Minibinder variants against bacterial hypoxanthine phosphoribosyltransferase

The target is a bacterial hypoxanthine phosphoribosyltransferase.

Target sequence: MMKDDIEKVLVSEEEIQEKIKELAAQLTEEYQDRFPLAVGVLKGAMPFMADLLKRMDCYLEMDFMDVSSYGSALVSSGEVKILKDLDTSVEGRDILIIEDIIDSGLTLSYLVDLFRYRKANSIKIVTLLDKPAGRKSDIQADYVGFVVPDEFVVGYGLDYIEKYRNLPYIGVLKPEVYSK

Starting binder sequence: DERFDKELDSEEVKEYAAERGMTESEFRSLLRILKIAIADLGYLTKSQVKEYAEEYIAYIKEERQ

Structure prediction before any mutation:
Amino acid sequence: MMKDDIEKVLVSEEEIQEKIKELAAQLTEEYQDRFPLAVGVLKGAMPFMADLLKRMDCYLEMDFMDVSSYGSALVSSGEVKILKDLDTSVEGRDILIIEDIIDSGLTLSYLVDLFRYRKANSIKIVTLLDKPAGRKSDIQADYVGFVVPDEFVVGYGLDYIEKYRNLPYIGVLKPEVYSK
Amino acid sequence: DERFDKELDSEEVKEYAAERGMTESEFRSLLRILKIAIADLGYLTKSQVKEYAEEYIAYIKEERQ
Repeated sequence: MMKDDIEKVLVSEEEIQEKIKELAAQLTEEYQDRFPLAVGVLKGAMPFMADLLKRMDCYLEMDFMDVSSYGSALVSSGEVKILKDLDTSVEGRDILIIEDIIDSGLTLSYLVDLFRYRKANSIKIVTLLDKPAGRKSDIQADYVGFVVPDEFVVGYGLDYIEKYRNLPYIGVLKPEVYSK
Repeated sequence: DERFDKELDSEEVKEYAAERGMTESEFRSLLRILKIAIADLGYLTKSQVKEYAEEYIAYIKEERQ
């Protein structure tokens, strides 16, 4: 049972859904009549993106990126590999990047620079979780769901070795599952 | 060789950035933008580097308001 690996529930399903309603209302007001391109950063952002966008009451277009970092050297240099790029042009568009968590911020810093190179009109970031203790760049989200402590969090898209993404809540993984 | 990727961030770019009052974070973003452009185009002339730098500086000025 996946829950047997969870030390504690950090953010419940109900807390997540209530926050999403709040964020969606703010984003609807921000993007009314702007036809934003919402970009979900796969795979972790998928649950958050799905729940968030269907509560935004404005016209929008959605797309996805799948990116990876190649070990610590790539993380240090801020370079990522794009496994799946956008199908939609970003030039002249108002971009809303949707993330599950900002930890180091290196991937997001790269994506912001990429979209700037591609001449996006504006770029904003909404993240469900912010973990500032892990930060290695100056990046900041424009909209934050929850600030979380320096713990190993999983669920609602967040994984450990591709596991736990399908938990409906954010939980702290027991140390014996990931330590060795 | 991979050392030359860092040399594209050379004295010209640093001097231009310093003239415009870039923060360290903004300067790093410009360098990444130039790297992305080189990966896309294969090569940048000094004129192209200047153009990208000027576009980026205009962008960050709008962001700062």

All structures and binding outcomes here are predictions based on a modelled interface, not measurements.

Round 1 makes the edit I33Y in the starting design. Ile33, on the binder's second helix, rests against target Asp113, Arg116 and Tyr117. The edit is disfavored by the calculation, and the starting design remains the current lead. The variant cannot be placed reliably on the target, so its contacts are unknown. A tyrosine ring may be too bulky for the space that isoleucine fills.

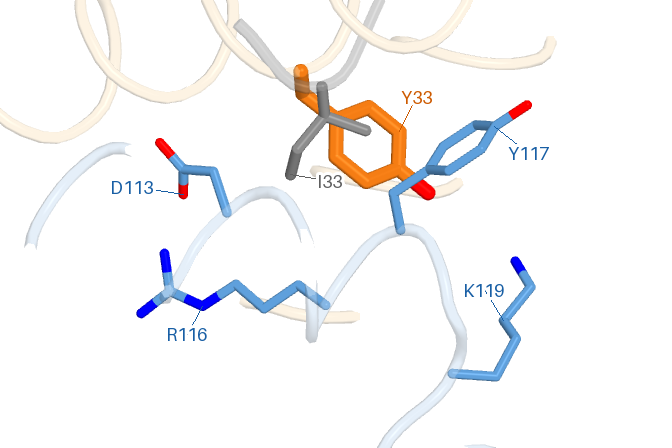
I33Y beside target Asp113, Arg116, Tyr117 and Lys119, with the old side chain in gray, the new one in orange and target residues in blue. In every panel, a dashed line is a polar contact in that particular model; the text follows the consensus of the predictions, so the two can differ.

Round 2 tries I33A, shortening the same isoleucine that meets target Asp113, Arg116 and Tyr117. The modelled interface deteriorates sharply, and Ile33 stays. Again no dependable bound structure emerges. Alanine probably leaves a gap, and together with round 1 this suggests a site suited to a medium-sized nonpolar side chain.

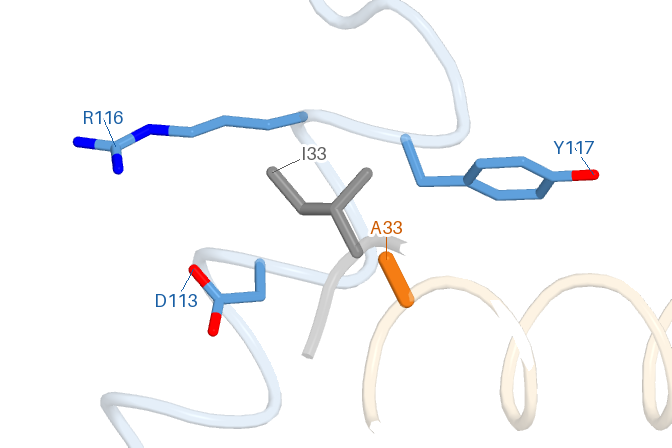
I33A with target Asp113, Arg116 and Tyr117.

Round 3 combines I33Y with I36L. Binder Ile36 lies one helical turn beyond Ile33, shares its contacts with target Asp113 and Tyr117, and also reaches target Tyr110 and Leu114. The pair is predicted to diminish binding and is dropped. Its placement is too uncertain to show contacts. Since I33Y is already disfavored alone, the result says little about leucine at position 36.

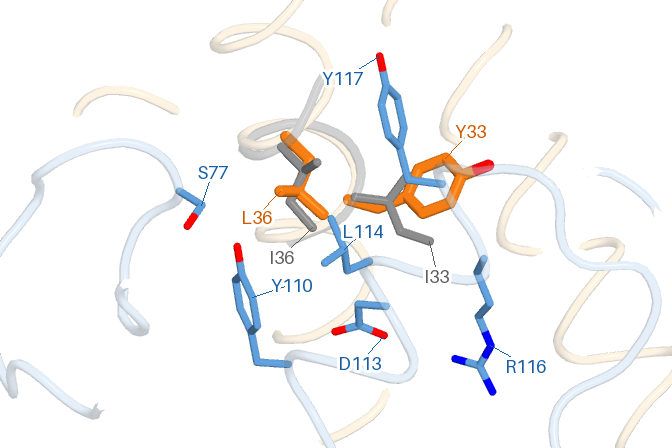
I33Y and I36L among target Tyr110, Asp113, Leu114, Arg116 and Tyr117.

Round 4 moves to the binder's third helix with Y59R, replacing a tyrosine that lies against target Arg116. The calculation favors the edit, and this variant becomes the current lead. Arg59 keeps that contact and adds a hydrogen bond to the backbone of target Ala120. Target Arg116 also gains a hydrogen bond from binder Ser29 and a salt bridge with binder Glu63. These new polar links plausibly outweigh the cost of bringing two positive arginines close together.

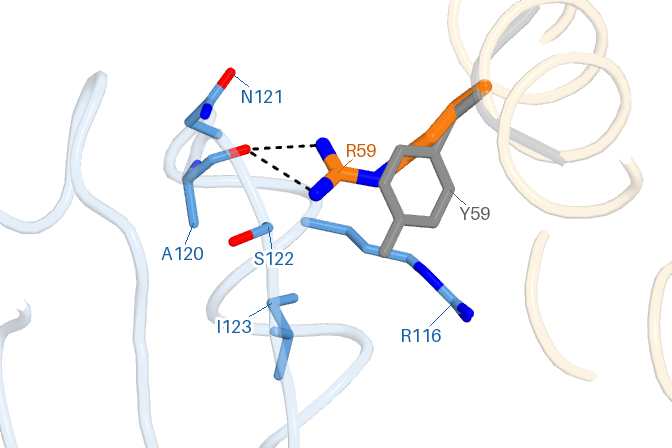
Y59R near target Arg116, Ala120, Asn121, Ser122 and Ile123.

Round 5 introduces S29N on the second helix. In the current lead, Ser29 forms hydrogen bonds with target Asp113 and Arg116. Predicted binding is greatly diminished, so serine is retained. The model gives no trustworthy arrangement for the complex. Asparagine can also form hydrogen bonds, but its larger amide may not fit where the small hydroxyl does.

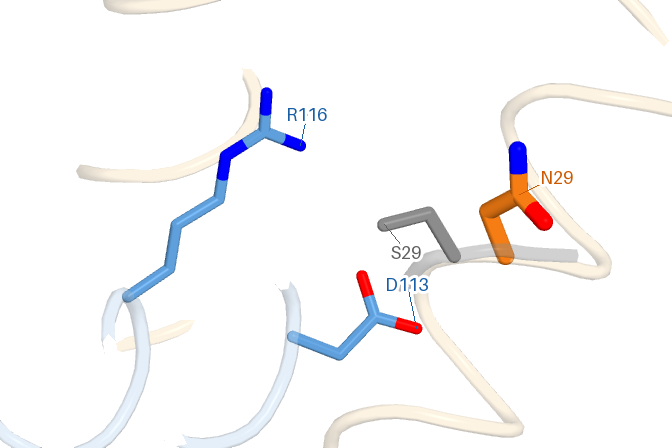
S29N with target Asp113 and Arg116.

Round 6 pairs S29Y with R59E. Ser29 bonds to target Asp113 and Arg116, while Arg59 touches target Arg116 and bonds to the backbone of target Ala120. The combination is strongly disfavored by the calculation, and neither edit is kept. With no reliable structure, the reasons are tentative. Tyrosine may crowd the serine's site, and glutamate, although opposite in charge to target Arg116, cannot donate a hydrogen bond as arginine does. The two effects cannot be separated.

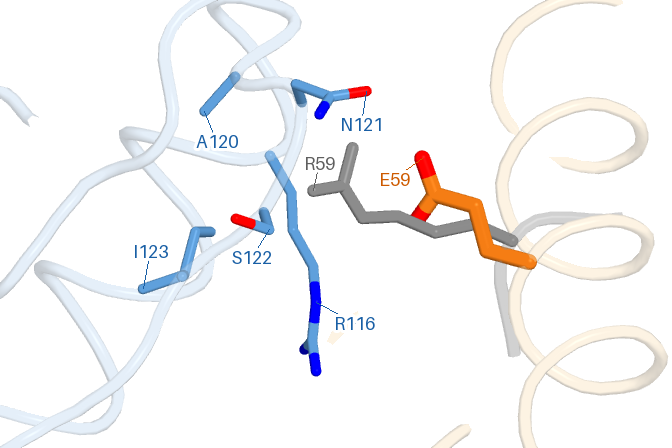
R59E, with the variant overlaid on the earlier design's pose, near target Arg116, Ala120, Asn121, Ser122 and Ile123.

Round 7 applies L41A and Y52E. Leu41, on the second helix, only grazes target Tyr117, whereas Tyr52, on the third, packs against it. The modelled interface deteriorates, leaving the current lead in place. Ala41 has no lasting contact with the target, and Glu52 hardly reaches Tyr117. Binder Ser29 and Ile33 lose their contacts with target Arg116, while binder Arg32 exchanges packing against target Ser109 for a hydrogen bond. Poorer nonpolar cover for Tyr117 is a likely cost, though neither edit is tested alone.

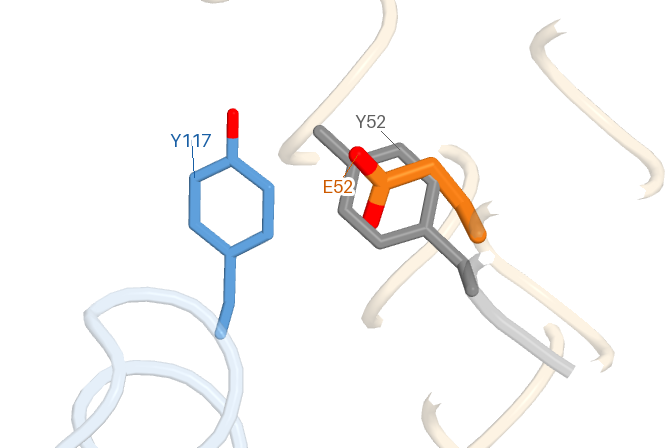
Y52E beside target Tyr117.

Round 8 tests D40M. Asp40, on the binder's second helix, both touches target Tyr117 and forms a hydrogen bond with it. The edit is predicted to diminish binding severely and is set aside. Where the variant would sit is unclear. A carboxylate is a good partner for a tyrosine hydroxyl and methionine is a poor one, so this position seems to need polar chemistry.

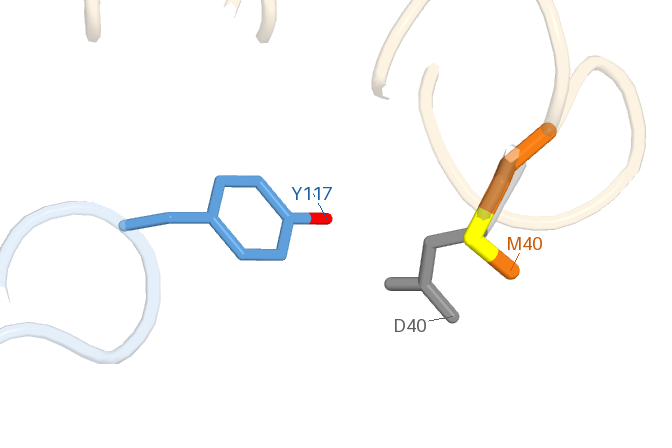
D40M next to target Tyr117, with the variant superimposed on the earlier design's pose.

Round 9 makes the edit A37F, also on the second helix, where the methyl group of Ala37 sits against target Tyr117. The calculation disfavors it by a wide margin, and alanine stays. No convincing complex is obtained. The helix probably passes so close to the target ring that a phenylalanine has no room.

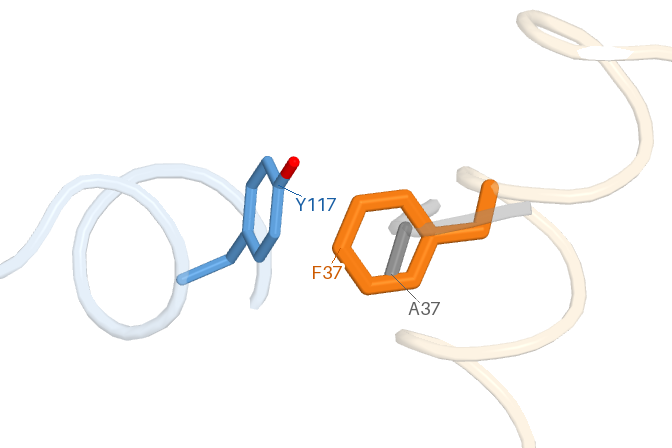
A37F with target Tyr117.

Round 10 examines S25Y. Ser25, early in the binder's second helix, touches target Asp138 in a loop and forms a hydrogen bond with it. This edit is predicted to diminish binding and is not carried forward. Tyr25 still leans on Asp138, but the hydrogen bond is gone. Its hydroxyl presumably lies too far from the backbone to stand in for that of serine.

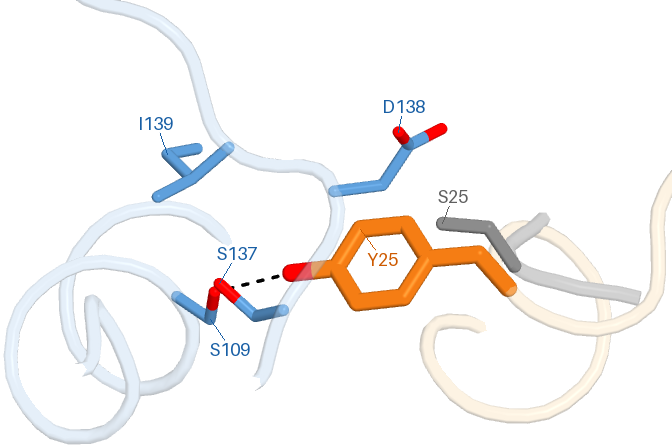
S25Y near target Ser109, Ser137, Asp138 and Ile139.

Round 11 brings in R32H. Arg32, on the second helix, lies along target Ser109, Tyr110 and Asp113, with a hydrogen bond to the Ser109 backbone and a salt bridge to Asp113. The modelled interface deteriorates greatly, so the current lead keeps arginine. His32 forms hydrogen bonds with target Asp113, which it still packs against, and with the backbone of target Ser77. The salt bridge and the contacts with Ser109 and Tyr110 disappear, as does the bond from binder Ser29 to target Arg116. A shorter, mostly neutral histidine apparently cannot replace arginine's reach and charge.

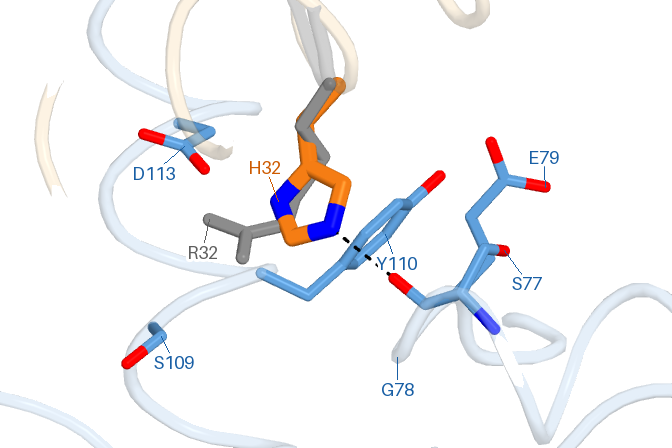
R32H among target Ser77, Gly78, Glu79, Ser109, Tyr110 and Asp113.

Round 12 joins K6Y with Y56D. Lys6 is in a binder loop and makes no consistent target contact, while Tyr56, on the third helix, rests on target Arg116. The calculation heavily disfavors the pair, and both edits are discarded. The bound arrangement is unresolved. Losing the ring against Arg116 is a plausible cause, despite aspartate's complementary charge, but an effect of the loop edit cannot be excluded.

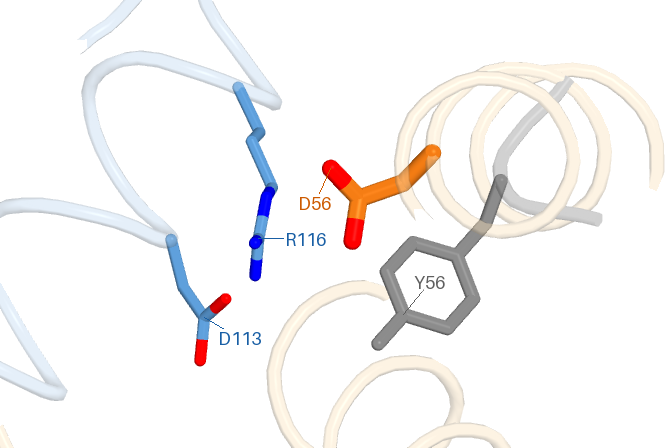
Y56D near target Asp113 and Arg116, with the variant placed on the earlier design's pose.

Round 13 makes two edits on the third helix, Y52L and E62R. Tyr52 touches target Tyr117, and Glu62 has no regular partner on the target. The modelled interface improves, and both edits join Y59R in the current lead. Leu52 maintains the packing against Tyr117, while Arg62 remains unengaged. Read alongside round 7, this suggests that position 52 benefits from nonpolar surface but does not need a ring. The contacts do not explain the gain, and neither edit can be credited alone.

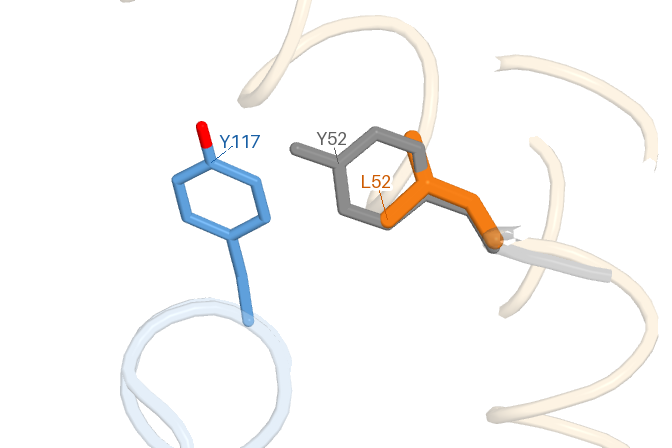
Y52L beside target Tyr117.

Round 14 reverses a charge with E55K. Glu55, on the binder's third helix, forms a salt bridge with target Lys119. The reversal is disfavored by the calculation, and glutamate is retained. Lys55 finds no stable target contact, and binder Leu52 loses its packing against target Tyr117. The likely reason is that an attractive pair of charges has become two positive ones.

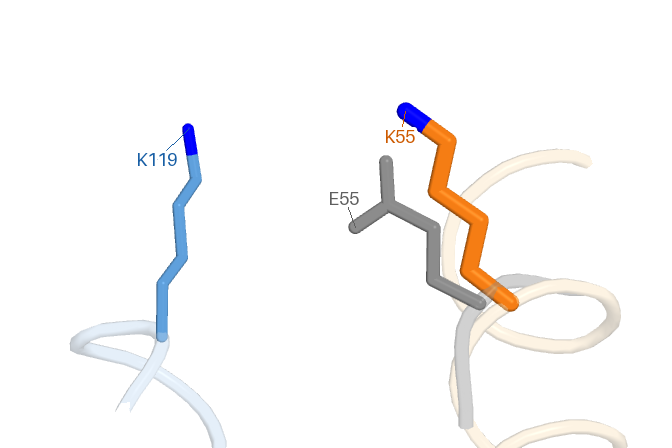
E55K with target Lys119.

Round 15 tries F27Q on the second helix, where Phe27 has no sustained contact with the target. The edit is predicted to boost binding and enters the current lead. Gln27 does not engage the target either. Binder Arg32 gains a hydrogen bond to the backbone of target Ser109, also seen in an earlier lead, while binder Ser29 loses its bond to target Arg116 and binder Ile36 loses contact with target Asp113. An indirect effect on how the helix sits is possible, but these mixed changes give no clear explanation.

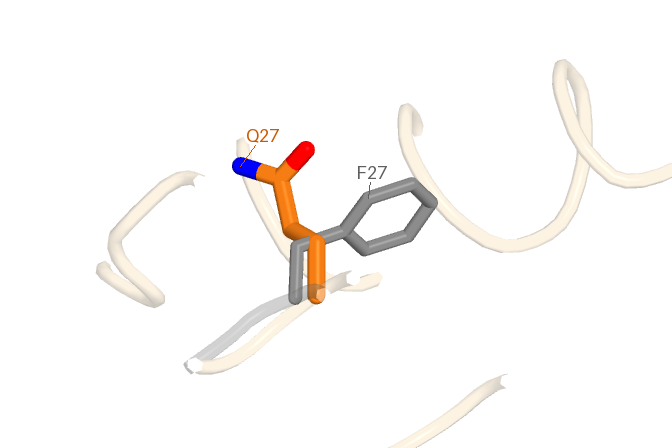
F27Q, with no target residue near enough to be drawn.

Round 16 tests I36F. In the current lead, Ile36 sits against target Tyr110, Leu114 and Tyr117. Predicted binding is essentially unchanged, and isoleucine stays. Phe36 keeps those contacts and adds target Asp113, while binder Ile60 comes to touch target Arg116. This patch seems able to accommodate a larger nonpolar side chain without rewarding it.

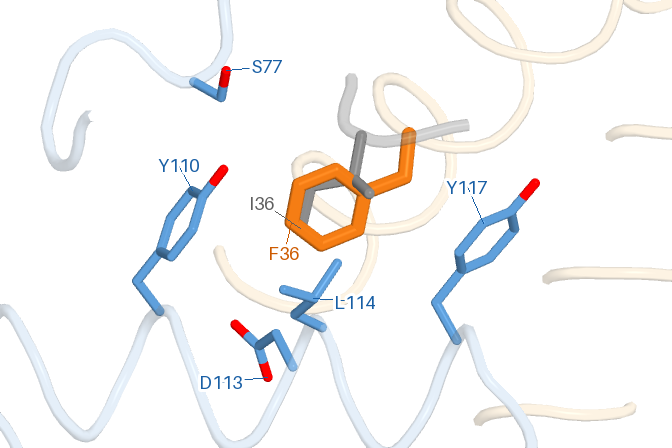
I36F among target Ser77, Tyr110, Asp113, Leu114 and Tyr117.

The best design overall is the lead from round 15, carrying F27Q, Y52L, Y59R and E62R. The calculation strongly favors it over the starting design, and its interface is modelled with confidence.

Final binder sequence: DERFDKELDSEEVKEYAAERGMTESEQRSLLRILKIAIADLGYLTKSQVKELAEEYIARIKRERQ

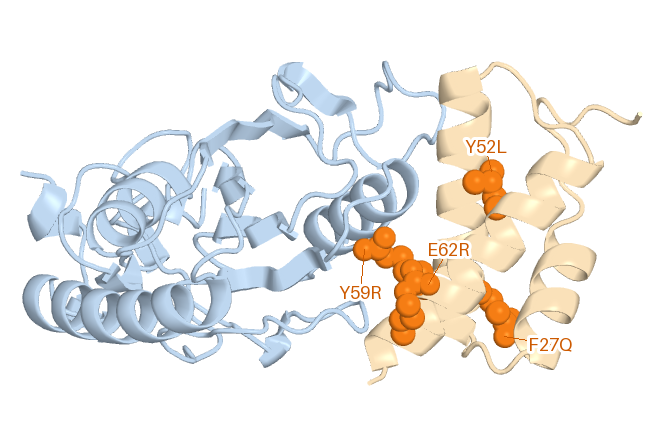
The whole final complex, with the target in pale blue, the binder in pale orange and side chains that differ from the start as orange spheres.

The predictions favor a binder that covers the target's helical face from Ser109 to Tyr117 with closely fitted nonpolar side chains. On the binder, that means a medium-sized isoleucine at 33, isoleucine or phenylalanine at 36, a small alanine at 37 and a nonpolar residue such as leucine at 52. All of these meet target Tyr117, which also takes a hydrogen bond from binder Asp40.

Around that center, the predictions favor polar side chains of matching length and charge. Small serines at binder positions 25 and 29 bond to target Asp138 and Asp113, respectively, and the long, positive Arg32 spans target Ser109 to Asp113. On the binder's third helix, Glu55 pairs with target Lys119, Glu63 pairs with target Arg116, and Arg59 reaches the backbone of target Ala120. Away from the contact surface, glutamine is preferred to phenylalanine at binder position 27.

The single edits most strongly disfavored by the calculation shrink binder Ile33, enlarge Ser29 or Ala37, or remove the charged groups of Arg32 or Asp40. Tyrosine at binder position 25 or 33 and lysine at 55 carry smaller predicted costs, but are also best avoided.